# Editing a nanobody against a cellulose synthase PilZ domain

The surface covered by this nanobody combines an N-terminal loop and strand, a nearby leucine-bearing loop and the hydrophobic face of a C-terminal helix. It belongs to the PilZ domain of cellulose synthase 2 from *Novacetimonas hansenii*. All structures and outcomes here are model predictions, and experiments might show something different.

Target sequence: QIRHKPRVRATLPITLIDEHGQHYHAHTSDISLGGIAARLSTEHALPTQTRVTMLYHNEKDGIDVRIPAVILFSKPGQLHLQWSVDDLDVERQIVEFMFG

Starting nanobody: EVQLVESGGRLVRTGGSLRLSCAASGSISSIQVAGWFRQAPGKEREVVALIDADDGDTWHADFVKGRFTISRDNAKNTVYLQMNSLKPEDTAVYYCAALIYGDNGAYWGQGTQVTVSS

Here is the predicted structure of the unmutated complex.
């Protein structure tokens, strides 16, 4: 899915929060305007279509984003998210996450 | 260490066309994504179009689809924005940007002014 959009290969630490408040730590593999590929820090799998919020904060670059997303695909070691873009502020945050 | 220099911005009439160029130099083999952004007075900077350096896939914002086309010439290390059917609301400073492998953040050009008159 994300192969058909411009994407950048970047390893960034992120946190996912599900609808029940459970936190999952992961690292990105690539980032695009449509979503991300990532690897969870543990060998968990999240159900397809699970709604999450992706958090990224880095004091050095000043980026602090909270971006809603949906699980497209998850298995141990491989996770794909699609952004849930519902307004211009979410779009701005995605651009900030990708471009800084 | 990538340097980006935009050129081609000028005054044009509504309905006119213009091609912007972005010449890249330095560590250009590490560029993964290049693109065009614009910022109009009083507005936030917004993404116009992106191009993937590896496979040439492109993405264009809905507000420019059918009118603007991003492209590249790898031999010249240059990214272009062909702008057709220009409207006064396209008036902005246009910036070239590049994302490079292994670096945090983006490299930005200085911007080139595009002004579309009635």
């Amino acid at each position: 899915q994300i192969r058909h959009k411009p994407r950048v290969r970047a390893t960034l630490p992120i946190t996912l929060i599900d609808e029940h408040g459970q936190h999952y730590h992961a690292h990105t593999s690539d980032i695009s305007l449509g979503g991300i590929a990532a690897r969870l820090s543990t060998e968990h799998a999240l159900p397809t279509q699970t709604r999450v919020t992706m958090l990224y904060h880095n004091e050095k670059d000043g980026i602090d984003v909270r971006i809603p997303a949906v699980i497209l695909f998850s298995k141990p070691g491989q996770l794909h998210l699609q952004w849930s873009v519902d307004d211009l502020d979410v779009e701005r945050q995605i651009v900030e996450f990708m471009f800084g | 260490e990538v340097q980006l220099v935009e050129s081609g911005g000028r005054l044009v009439r509504t309905g006119g066309s213009l091609r912007l160029s972005c010449a890249a130099s330095g560590s250009i083999s590490s560029i993964q994504v290049a693109g065009w952004f614009r910022q109009a007075p009083g507005k936030e900077r917004e993404v116009v179009a992106l191009i993937d350096a590896d496979d040439g896939d492109t993405w264009h914002a809905d507000f420019v689809k059918g009118r603007f086309t991003i492209s590249r010439d790898n031999a010249k290390n240059t990214v272009y924005l062909q702008m057709n059917s220009l409207k006064p609301e396209d008036t902005a400073v246009y910036y070239c940007a590049a994302l490079i492998y292994g670096d945090n953040g983006a490299y930005w050009g200085q911007g080139t002014q595009v002004t579309v008159s009635s």

Numbering is sequential along each chain, with no antibody scheme, and residues belong to the binder unless labelled as target. Each step edits the template, meaning the best design so far.

## 1. D57A

D57A in CDR2 leaves the ranking essentially unchanged and is not kept. Asp57 rests against target His4, while alanine touches target His4 and Lys5. The binder's Asp52 and Asp55 gain salt bridges to target Arg3, so the charge at position 57 seems dispensable.

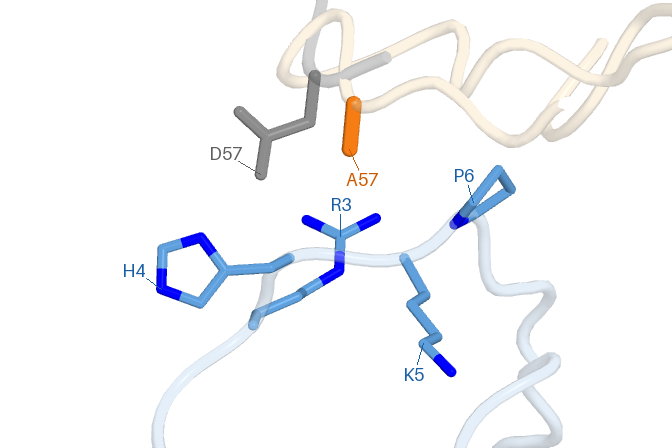
D57A, with the old side chain gray, the new one orange and target Arg3, His4, Lys5 and Pro6 blue. Here and below, any dashes link polar atoms that lie close in one sampled model; a bond that most other predictions lack is treated as absent in the text.

## 2. L50W

L50W in CDR2 is predicted to diminish binding sharply and is discarded. Leu50 sits against target Pro6, Leu33 and Phe99, whereas the tryptophan variant cannot be placed reliably. The indole is probably too large for this hydrophobic patch.

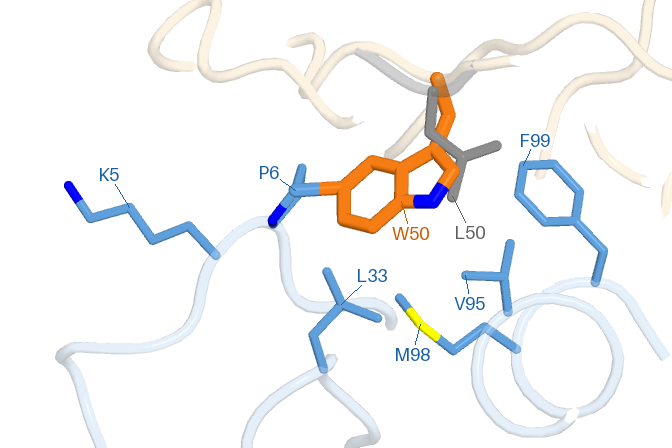
L50W near target Pro6, Leu33 and Phe99, with the old binder overlaid on the new pose.

## 3. V33A

With V33A in CDR1, the design ranks about level, and the template stays. Val33 packs against target Pro6, Arg7 and Val8, while alanine only grazes the surface. Some contacts elsewhere lapse as Leu50 gains target Val95, so valine's packing appears nonessential here.

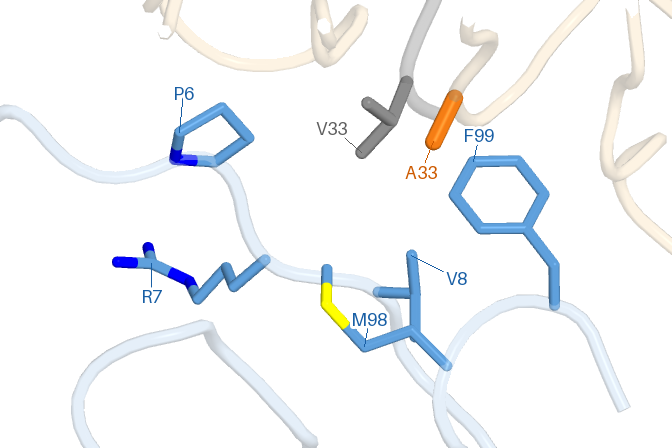
V33A beside target Pro6, Arg7, Val8 and Phe99.

## 4. D52F, D57Q and N104Y

Combining D52F and D57Q in CDR2 with N104Y in CDR3 ranks worse, and none is kept. Phe52 adds packing on target Leu33 and Met98 but loses aspartate's hydrogen bond to the target Arg7 backbone. Gln57 and Tyr104 bond to the backbones of target His4 and Phe97, respectively, while Gln32 shifts its bond from target Arg9 to Arg7. Disturbed bonding along the strand may outweigh the gains, though no single edit can be blamed.

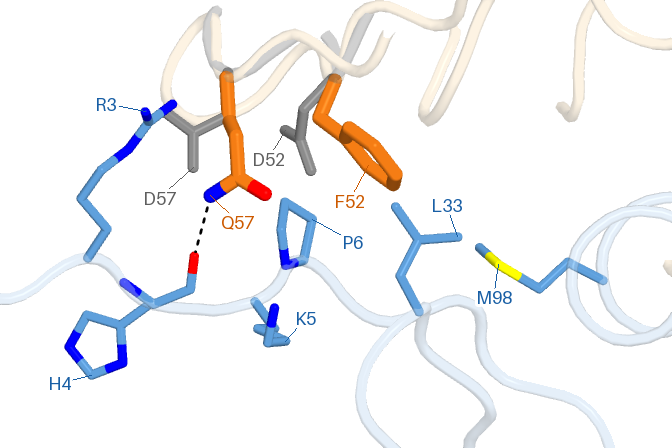
D57Q and D52F near target His4, Pro6, Leu33 and Met98, with the old binder overlaid on the new pose.

## 5. Q32S

Q32S in CDR1 is far inferior by the score and is dropped. Gln32 lies against target Val8 and Arg9 and hydrogen-bonds to the latter's backbone. With serine, no dependable pose emerges, suggesting that this template relies on glutamine's reach.

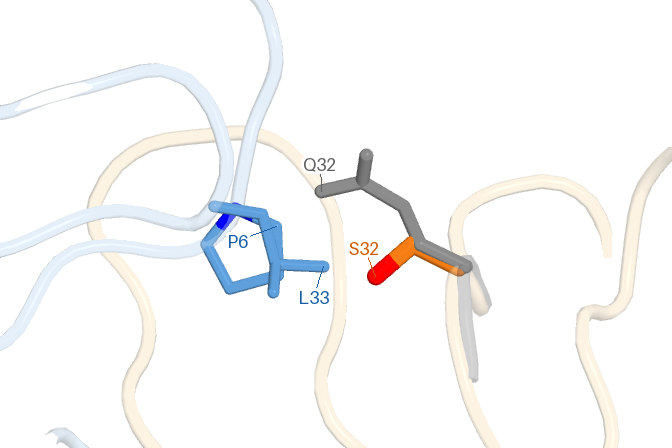
Q32S with target Pro6 and Leu33, the old binder overlaid on the new pose.

## 6. D103T

D103T in CDR3 is predicted to boost binding and enters the template. Asp103 has no stable contact, but threonine meets target Leu12, Ile63 and Phe97 and forms a main-chain hydrogen bond with target Met98. Neighbouring Gly102 also pairs with the target Arg9 backbone. Replacing a charge with a small neutral group plausibly lets the loop settle against nonpolar surface.

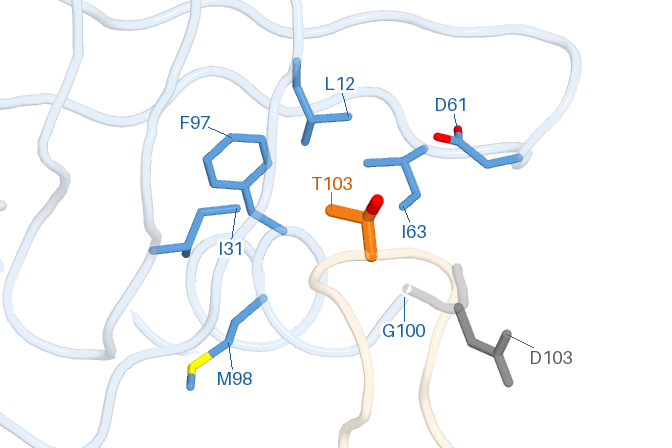
D103T near target Leu12, Ile63, Phe97 and Met98, with the old binder overlaid on the new pose.

## 7. L99T

L99T in CDR3 makes little difference to the ranking and is not adopted. The shorter threonine retains leucine's contacts with target Val8 and Phe99 but loses target Met98. The pose shifts, and new salt bridges (Glu46 to target Arg92, Asp52 to target Arg9) may offset the loss of Gly102's backbone bond.

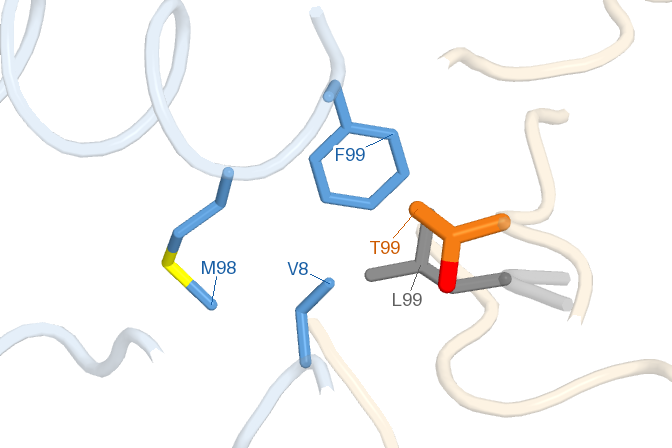
L99T beside target Val8, Met98 and Phe99.

## 8. V33L, L99D and T103L

Together, V33L, L99D and T103L are inferior by the score, so the template stands. In a shifted pose, Leu33 exchanges target Val8 for target Phe99, Asp99 keeps only target Val8, and Leu103 loses all of threonine's steady contacts. A carboxylate facing hydrophobic residues is a likely cost, although the edits are not separated.

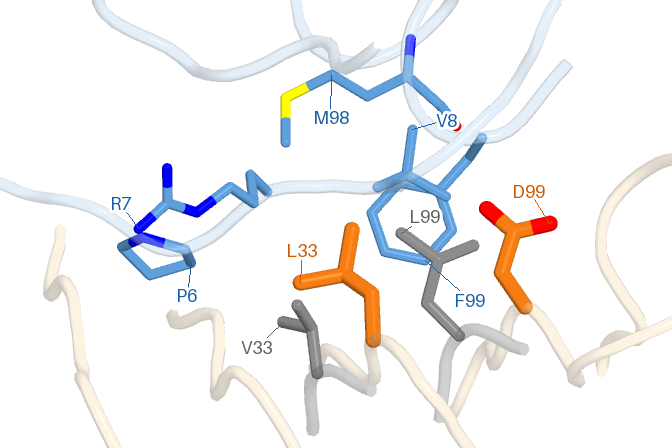
V33L and L99D near target Pro6, Val8, Met98 and Phe99.

## 9. V33I

V33I ranks worse and is set aside. Isoleucine trades valine's contact with target Arg7 for target Phe99, while Gln32, Leu99 and Tyr101 each lose some packing. Since alanine was tolerated earlier, added bulk seems harder to accommodate here than a gap.

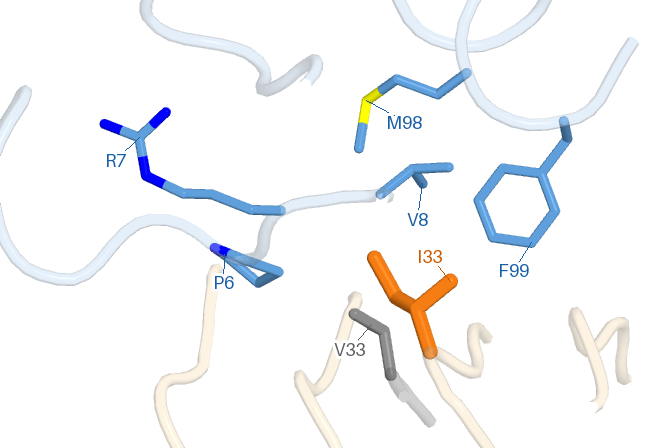
V33I beside target Pro6, Arg7, Val8 and Phe99.

## 10. I28V, Q32S and G105Y

I28V and Q32S in CDR1, with G105Y in CDR3, are superior by the score, and all are carried forward. Position 28 still has no stable contact, Ser32 only brushes target Arg9, and Tyr105 reaches target Lys60, which glycine did not. The binder repositions, bringing Asp52 into a salt bridge with target Arg9 and Asp54 against the same residue. This may explain why serine is now tolerated, but the gain belongs to the set.

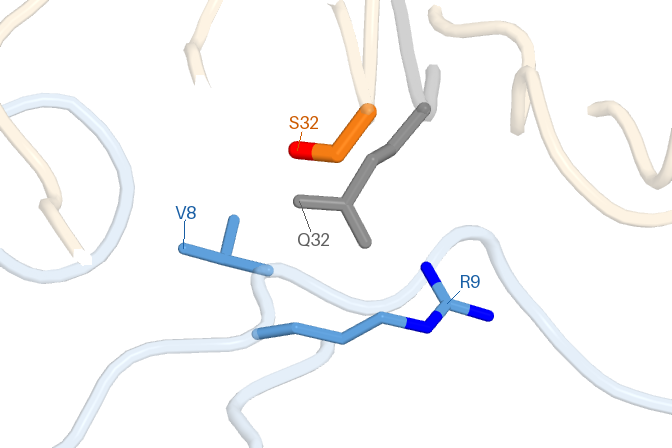
Q32S beside target Val8 and Arg9.

## 11. L99T

On this template, L99T ranks better and is retained. Threonine touches target Val8 and Phe99 just as leucine does. The differences lie nearby: Ser32 gains hydrogen bonds to the backbones of target Arg7 and Arg9, and Val33 regains target Pro6. The smaller residue may let CDR1 seat more closely in this pose, a benefit absent in step 7.

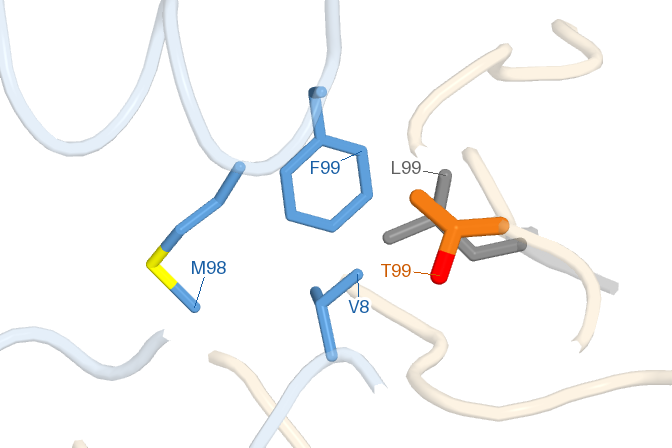
L99T with target Val8, Met98 and Phe99.

## 12. S32Q

The reversal S32Q is comparable by the score, and serine stays. Glutamine packs against target Val8 and Arg9, keeping the backbone bond to target Arg9 but not that to target Arg7. Either polar residue can apparently hold the strand in this setting.

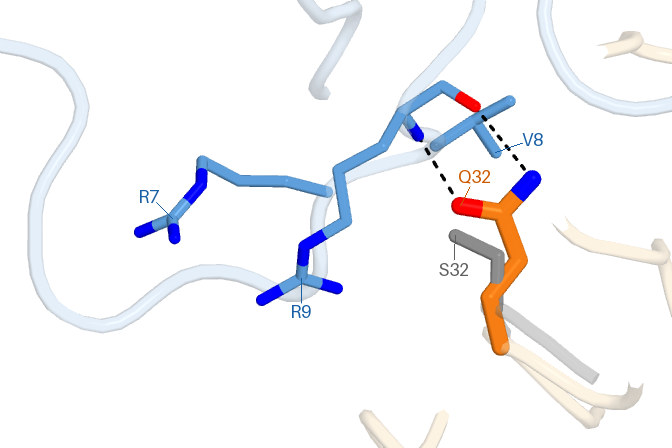
S32Q beside target Arg7, Val8 and Arg9.

## 13. N104I

N104I in CDR3 is predicted to diminish binding and is not kept. Isoleucine extends the packing from target Leu12 to target Tyr56, Phe97, Met98 and Gly100, but loses asparagine's hydrogen bond to the target Phe97 backbone. Gly102 also loses its bond to target Thr11. Polar anchoring seems to matter more here than extra hydrophobic contact.

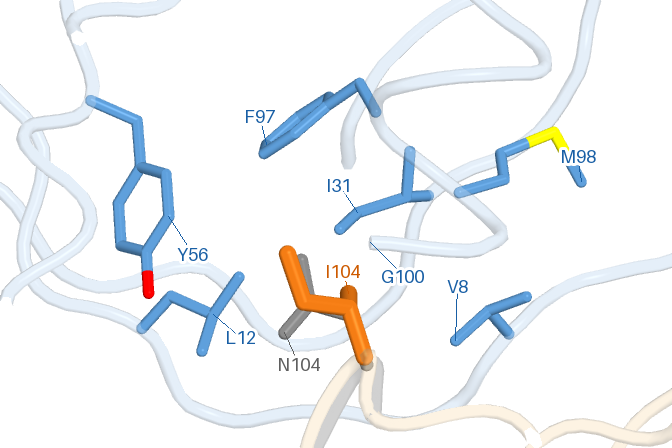
N104I among target Leu12, Tyr56, Phe97, Met98 and Gly100.

## 14. A34L, I100P and Y105S

A34L in CDR1, with I100P and Y105S in CDR3, ranks about the same, leaving the template unchanged. Positions 34 and 100 make little or no contact before or after. Ser105 replaces tyrosine's packing on target Lys60 with a hydrogen bond, hinting that a ring is not required there.

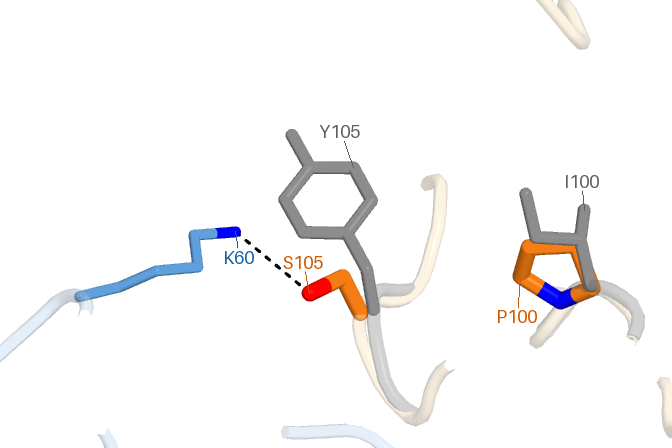
Y105S and I100P, shown with target Lys60.

## 15. A97I, N104E and A106L

The CDR3 edits A97I, N104E and A106L rank far worse and are discarded. In the template, both alanines lie against target Phe99 and Asn104 bonds to the target backbone, but the variant's placement is too uncertain to assign contacts. Crowding, the added charge or both could be responsible.

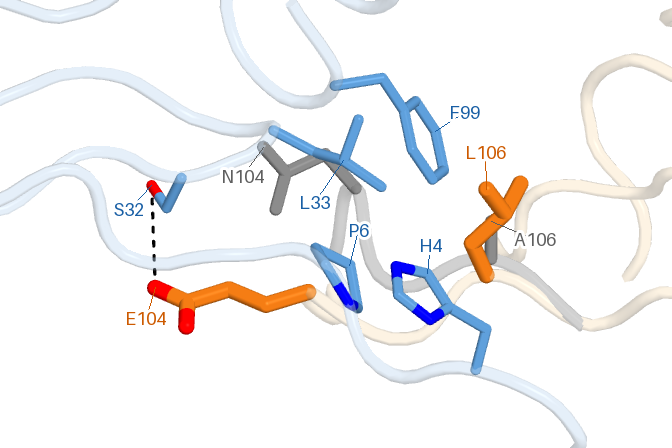
N104E and A106L with target Pro6, Leu33 and Phe99, the old binder overlaid on the new pose.

## 16. I100F

I100F in CDR3 is slightly inferior by the score, so isoleucine remains. Both side chains merely skim target Arg9. Gly102's bond to target Thr11 and Tyr105's packing on target Lys60 disappear, but they also do so in the neutral step 12, so the contacts do not explain the small decline.

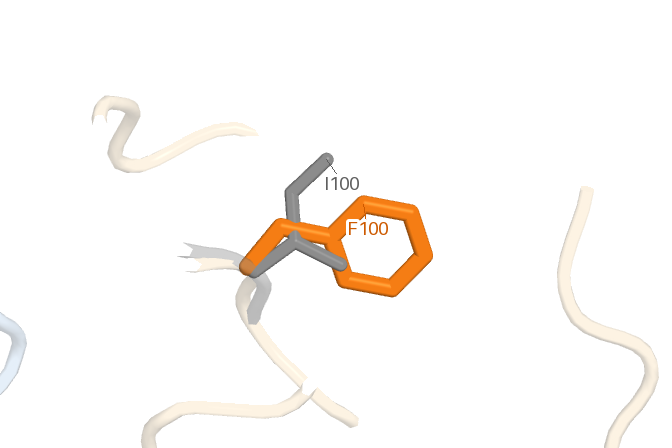
I100F, with no target residue near enough to be drawn.

## 17. A97W

A97W is predicted to diminish binding greatly and is rejected. Tryptophan touches target Phe99 as alanine does, yet Ser32 loses its bonds to the target strand and Val33 leaves target Arg7. The large ring probably wedges the binder away from that strand.

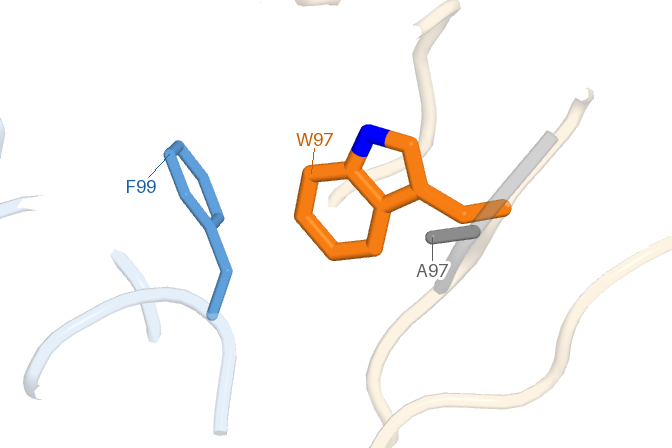
A97W beside target Phe99.

## 18. T103M

With T103M, the design ranks worse, and threonine is retained. In this template, either residue only lightly touches target Val8, Arg9, Ala10 and Leu12. Val33 loses target Phe99 and Tyr105 loses target Lys60, so the longer chain may act indirectly, but the local contacts give no clear reason.

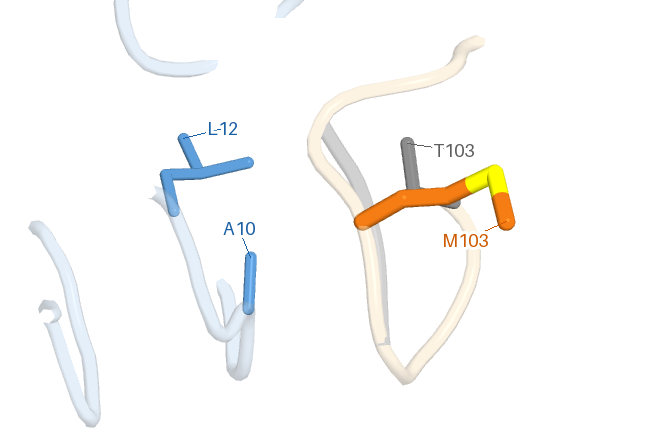
T103M near target Ala10 and Leu12.

## The final design and what the target favors

The best design is that of step 11, which carries I28V, Q32S, L99T, D103T and G105Y. It ranks far better than the start, and its interface is predicted with confidence.

Final nanobody: EVQLVESGGRLVRTGGSLRLSCAASGSVSSISVAGWFRQAPGKEREVVALIDADDGDTWHADFVKGRFTISRDNAKNTVYLQMNSLKPEDTAVYYCAATIYGTNYAYWGQGTQVTVSS

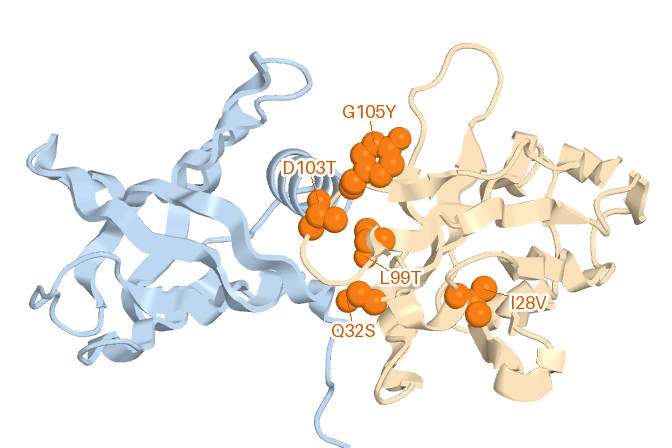
The final complex, with the target pale blue, the binder pale orange and side chains that differ from the start as orange spheres.

The predictions favor a binder that hydrogen-bonds to the target's exposed backbone. Ser32, Asp52 and Gly102 hold the strand at target Arg7, Arg9 and Thr11, while Asn104 secures the helix end at target Phe97 and Gly100. Acidic residues at 52 and 54 complement target Arg9. Position 32 accepts glutamine in both settings tried but serine only in the later one, and position 105 can meet target Lys60 with tyrosine or serine.

Phe37, Val47, Leu50 and Trp59 cover the hydrophobic patch formed by target Pro6, Leu33, Val95 and Phe99. Around them, the predictions prefer compact, uncharged residues: valine or alanine at 33, alanine at 97 and possibly 106, and threonine at 103 and, in the final pose, 99. They disfavor tryptophan at 50 or 97, extra bulk at 33 or 103, aspartate at 103 and perhaps 99, and exchanging Asn104's hydrogen bond for more hydrophobic packing.